Tuning a Minibinder Against an ABM Domain

The target is an ABM domain-containing protein from Alphaproteobacteria, possibly just one domain of it. Its site is mostly helical, with an adjoining loop, and mixes small hydrophobic residues with polar and charged ones.

Target sequence: MITRYAIFEGEISDDQRHNFEAAVLQRLLPAVRKLPGLNSAAVSFARRRDPGAPGIVMFLVTTYPDLASVDVATQAPQRKAAQQVTDAIFAEFATCTIHHHVTETRELRR

Starting binder, 82 residues: MSEEEAARALAEELLDRLEAEGYFDEEDQALSEGRVYGIALEFLQEQIRALGPVSEEERRRMLRRFFAYFDRRLAERRRRAQ

All structures and binding effects here are model predictions, not experimental findings. Each mutant is made from the running best and compared with it. Substitutions are always in the binder, and the residues they touch are the target's.

Problem: E33, in a binder loop, has no steady target contact, while L63, in helix 4, packs on A91 and E92. What does E33F + L63M do?

Solution: It is predicted to bind worse. F33 reaches V85 and M63 keeps the leucine's partners, so the contacts do not explain the loss.

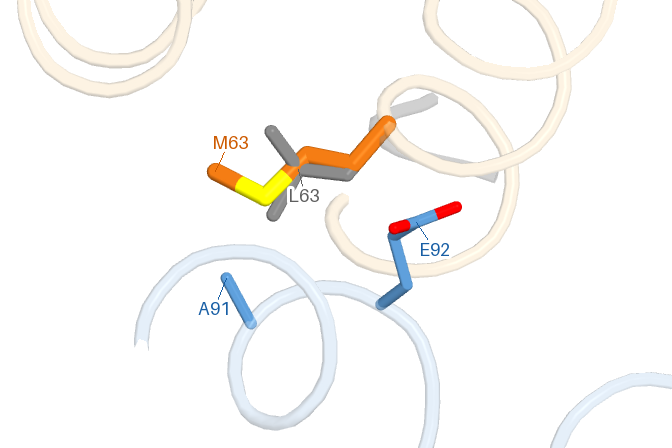
L63M near A91 and E92, with the old side chain gray, the new one orange and target residues blue. Dashes in these pictures mark polar contacts in a single prediction; the text follows the consensus of the predictions, so the two can differ.

Problem: In binder helix 4, R59 grazes A91, and R64 packs on Q16, E92 and F93 while hydrogen-bonding to Q16 and the E92 backbone. How does R59Y + R64I fare?

Solution: The predicted loss is large, with no reliable pose. Isoleucine cannot supply arginine's hydrogen bonds, a plausible cause, though Y59 may contribute.

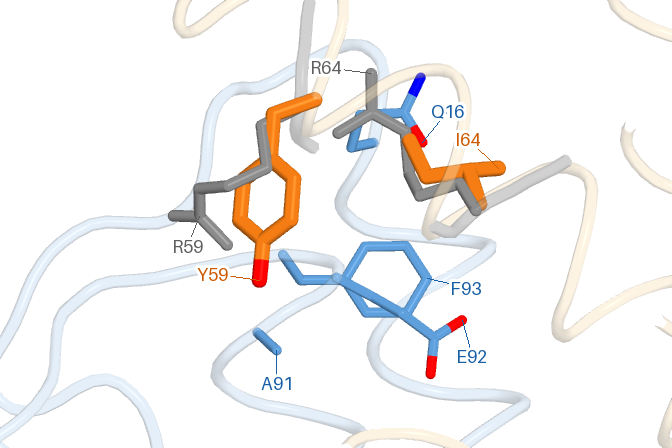
R59Y + R64I overlaid on the earlier pose, near Q16, A91, E92 and F93.

Problem: Q45, in binder helix 3, only brushes A91. What follows from Q45M + R64V, which also replaces the arginine against Q16, E92 and F93?

Solution: The calculation strongly disfavors it and cannot place the binder confidently. Valine probably lacks the reach and polarity this spot needs.

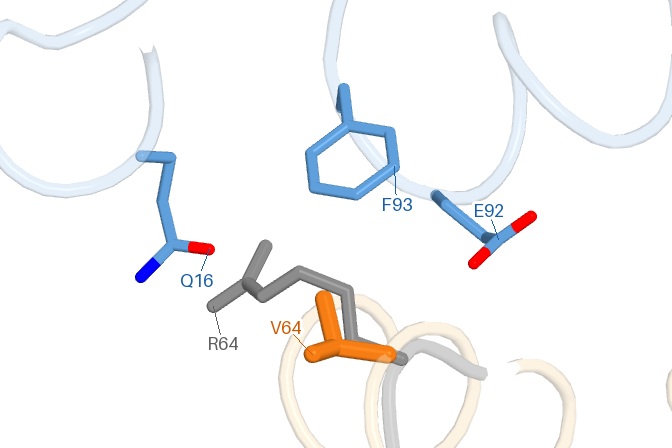
R64V overlaid on the earlier pose, near Q16, E92 and F93.

Problem: In the binder's loop, S32 has no steady contact and R35 makes a backbone hydrogen bond with Q84. What about S32M + R35S?

Solution: This is a predicted gain, and it becomes the running best. M32 makes no steady contact and S35 lightly touches A81 and Q84. The contacts offer no clear reason, and neither substitution can be credited alone.

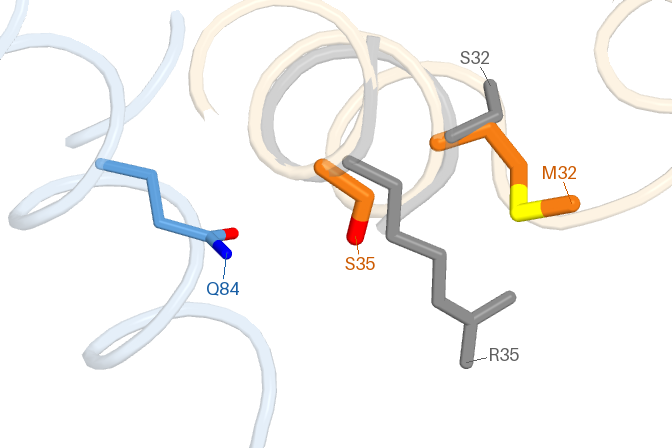
S32M + R35S, with Q84 drawn.

Problem: S35 now skims A81 and Q84, and L41, in binder helix 3, packs on D87 and A88. Does S35Q + L41I help or hurt?

Solution: Predicted affinity is far lower, and the pose is uncertain. Isoleucine branches nearer the backbone than leucine and may fit poorly, but Q35 could also be responsible.

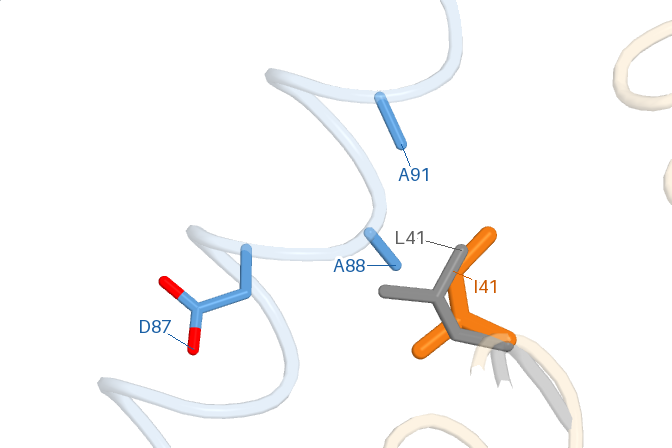
L41I near D87, A88 and A91.

Problem: In binder helix 4, D71 forms a salt bridge with R27, and R64 engages Q16, E92 and F93. What is expected of R64T + D71Y?

Solution: It is predicted to bind much worse, with no dependable pose. Threonine is polar but short, and tyrosine has no charge to pair with R27, so both contacts probably suffer.

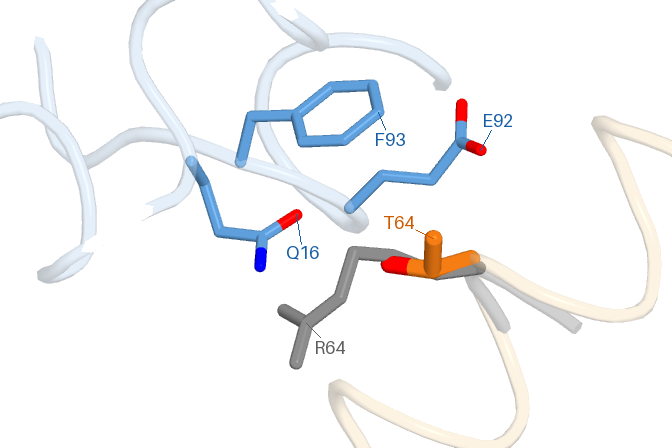
R64T overlaid on the earlier pose, near Q16, E92 and F93.

Problem: A30, in binder helix 2, packs on the target's K34, and S35 sits lightly against A81 and Q84. Where does A30L + S35N land?

Solution: Predicted binding is essentially unchanged, so the running best stays. L30 only grazes K34 and N35 keeps serine's light contacts, suggesting some tolerance at these positions.

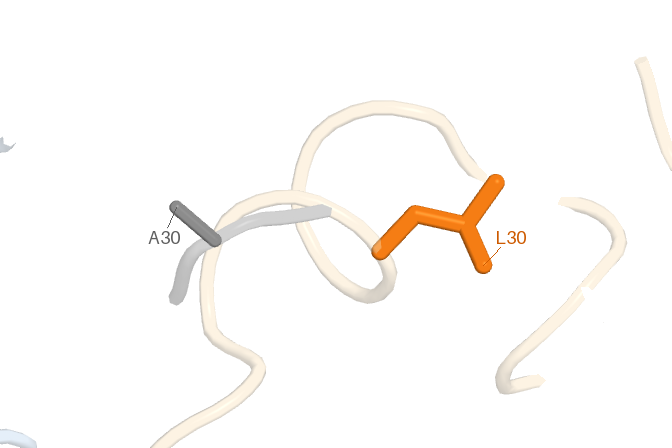
A30L with the old binder overlaid on the new pose, and no target residue close enough to draw.

Problem: L41 rests on D87 and A88, and L63 on A91. How does L41R + L63R compare?

Solution: The calculation heavily disfavors it and finds no convincing pose. Despite the target's acidic residues nearby, long charged side chains may sit badly against its alanines.

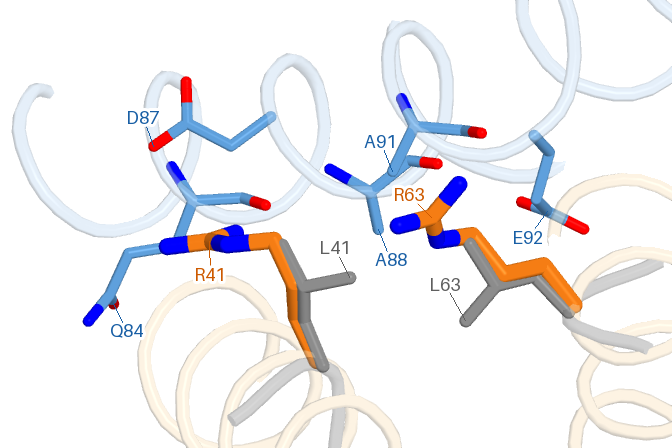
L41R + L63R overlaid on the earlier pose, near Q84, D87, A88, A91 and E92.

Problem: The binder's loop residue G34 brushes A81, Q84 and V85, while F67, in helix 4, packs on A88 and E92. What happens with G34N + F67V?

Solution: A large predicted loss results, and the placement is unreliable. Asparagine may crowd a spot where glycine fits, and valine may leave a gap in place of the ring.

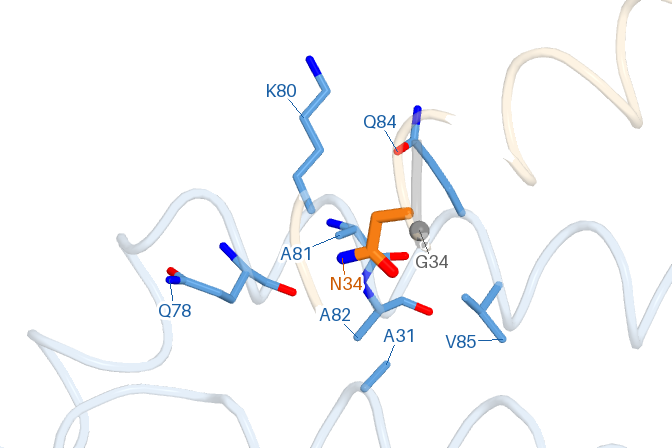
G34N overlaid on the earlier pose, with target residues including A81, Q84 and V85.

Problem: L31, in binder helix 2, packs on P77, and L41 on D87 and A88. What does L31I + L41F bring?

Solution: Predicted affinity drops sharply. I31 packs on Q78 instead, F41 adds A91, and L63 picks up E92, but F67 loses A88. The bulkier ring may disturb neighboring packing, although I31 could share the blame.

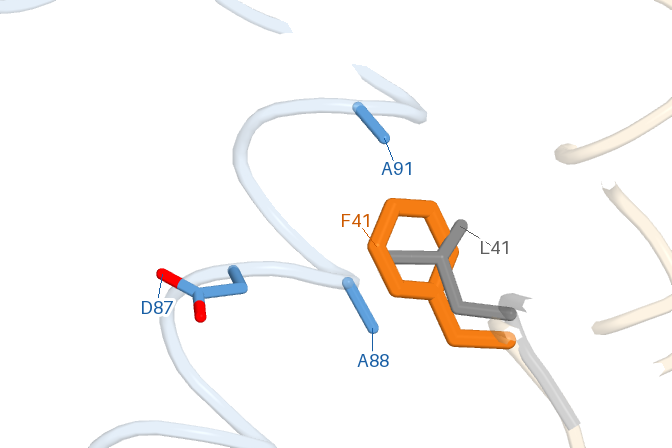
L41F near D87, A88 and A91.

Problem: S35 lightly meets A81 and Q84, and F67 covers A88 and E92. How about S35Q + F67I?

Solution: The mutant is predicted to bind far worse and has no trustworthy pose. Isoleucine may not replace the ring's broad surface. However, both Q35 mutants fare badly, so the cause remains ambiguous.

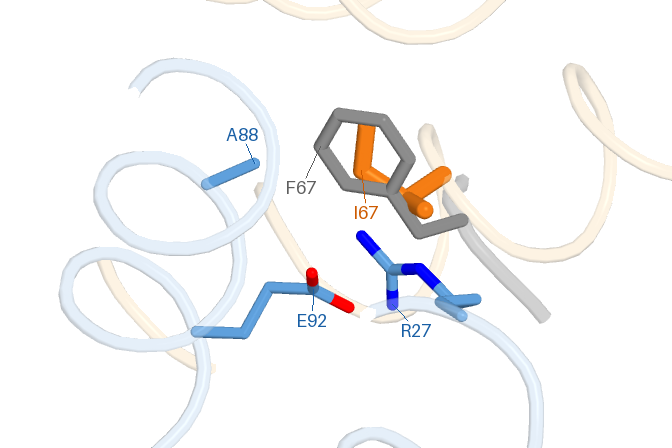
F67I near R27, A88 and E92.

Problem: D28, in binder helix 2, hydrogen-bonds to Q78, and Y37, in helix 3, packs on R27 and V85. What is the effect of D28K + Y37I?

Solution: It is strongly disfavored by the calculation. K28 has no steady contact, and I37 keeps V85 but trades R27 for Q84. R60 gains E92 while A30 loses K34. Losing the hydrogen bond or the ring against R27 could account for the result.

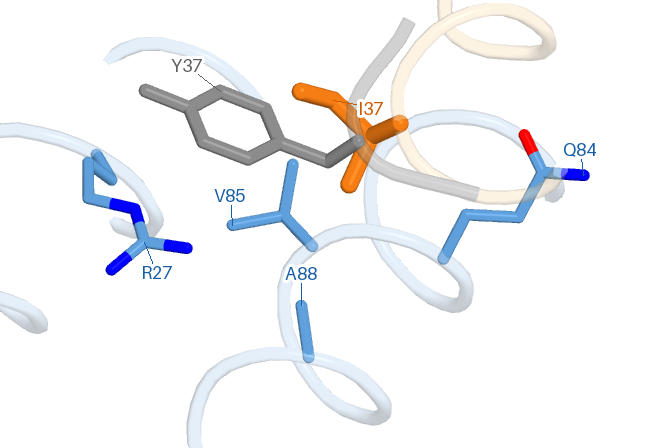
Y37I near R27, Q84, V85 and A88.

Problem: G34 lies close to A81, Q84 and V85, and R64 to Q16, E92 and F93. What comes of G34A + R64A?

Solution: Predicted binding is much worse, with no settled pose. Alanine removes nearly all of the arginine side chain, probably reason enough, so the effect of A34 is unclear.

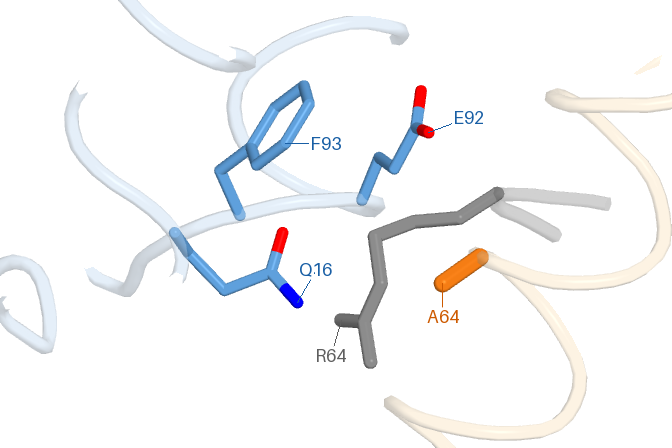
R64A near Q16, E92 and F93.

Problem: D28 hydrogen-bonds to Q78, and R60, in binder helix 4, to T95 and the backbones of F90 and A91. How does D28E + R60H do?

Solution: The predicted loss is large. E28 makes no steady contact. H60 packs on E92 and bonds to the A91 and E92 backbones, but misses F90 and T95. L63 gains E92, while A30 and L31 lose their partners. Histidine may be too short, though the lost Q78 bond could also matter.

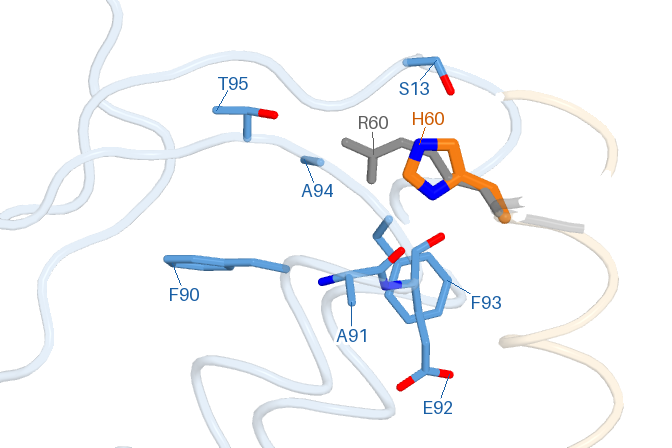
R60H beside the target stretch from F90 to T95.

Problem: R64 and F67 both touch E92, the former also meeting Q16 and F93, the latter A88. What does R64L + F67L give?

Solution: Predicted affinity is far lower, and no credible pose emerges. Leucine suits helices, but offers neither arginine's hydrogen bonds nor phenylalanine's flat face, which may explain the loss.

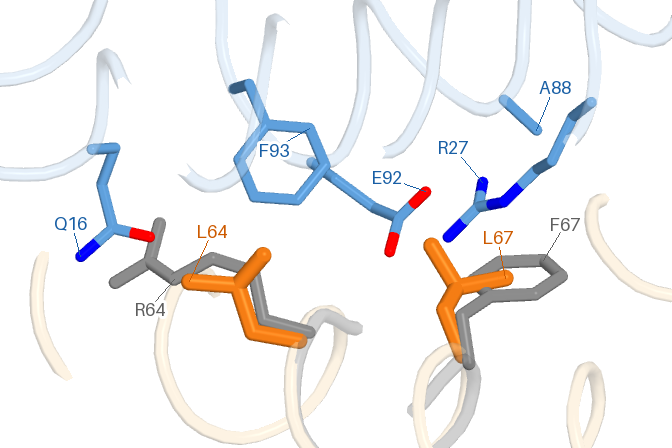
R64L + F67L overlaid on the earlier pose, near Q16, R27, A88, E92 and F93.

Problem: R8, in binder helix 1, has no steady target contact, and L63 packs on A91. What is predicted for R8E + L63N?

Solution: The calculation favors it, and it becomes the running best. N63 packs on A91 and E92, and its amide hydrogen-bonds to the A91 backbone. That bond is a plausible source of the gain, though E8, still without steady contact, might act indirectly.

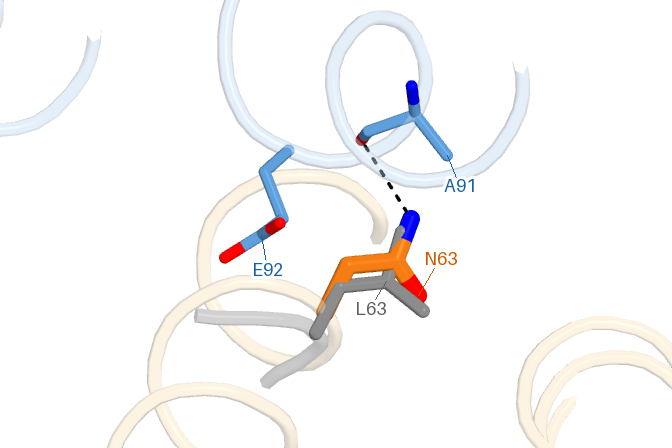
L63N near A91 and E92.

Problem: G38, in binder helix 3, just reaches Q84, while R60 now packs on A94 and hydrogen-bonds to T95 and the F90 backbone. How does G38R + R60A turn out?

Solution: It is predicted to bind far worse, with the pose in doubt. Alanine cannot make those side-chain hydrogen bonds, and arginine may be too bulky at 38.

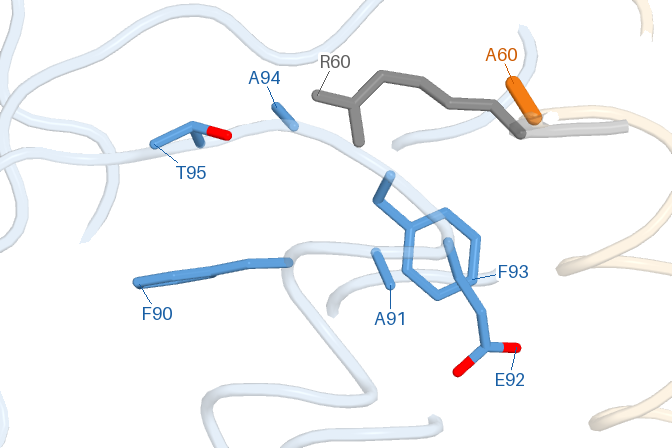
R60A overlaid on the earlier pose, beside target residues F90 to T95.

The overall best carries R8E + S32M + R35S + L63N. It is predicted to bind far better than the start, with a confidently modelled interface.

Final binder: MSEEEAAEALAEELLDRLEAEGYFDEEDQALMEGSVYGIALEFLQEQIRALGPVSEEERRRMNRRFFAYFDRRLAERRRRAQ

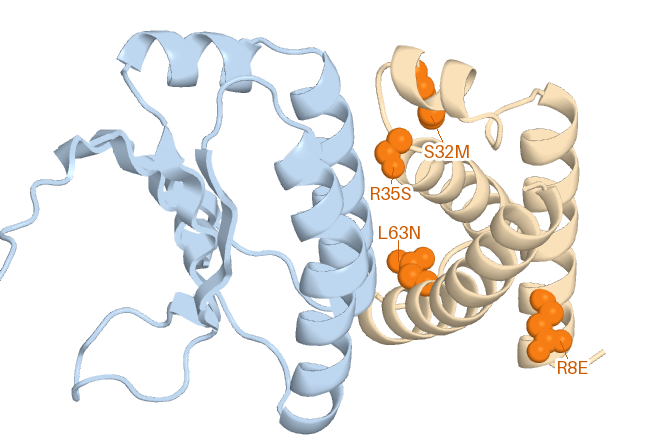
The final complex, with the target pale blue, the binder pale orange and side chains that differ from the start as orange spheres.

Against this target, the predictions favor hydrogen-bond donors facing the stretch from F90 to T95: binder R60 for the F90 backbone and T95, N63 for the A91 backbone, and R64 for the E92 backbone, with packing on Q16 and F93. Beside them, the favored design has aromatic F67 on A88 and E92, leucine at 41 on D87 and A88, aromatic Y37 on R27 and V85, and acidic D71 paired with R27. Small polar S35 ends up packing on A81, with a backbone hydrogen bond to Q84.

The predictions argue most consistently against replacing R64 with shorter, uncharged side chains. They also disfavor mutants that shorten R60, remove the rings at 37 or 67, reshape L41, replace D28 or D71, put glutamine at 35, or enlarge G34 or G38. Since every substitution comes paired with another, these preferences for individual positions remain inferences.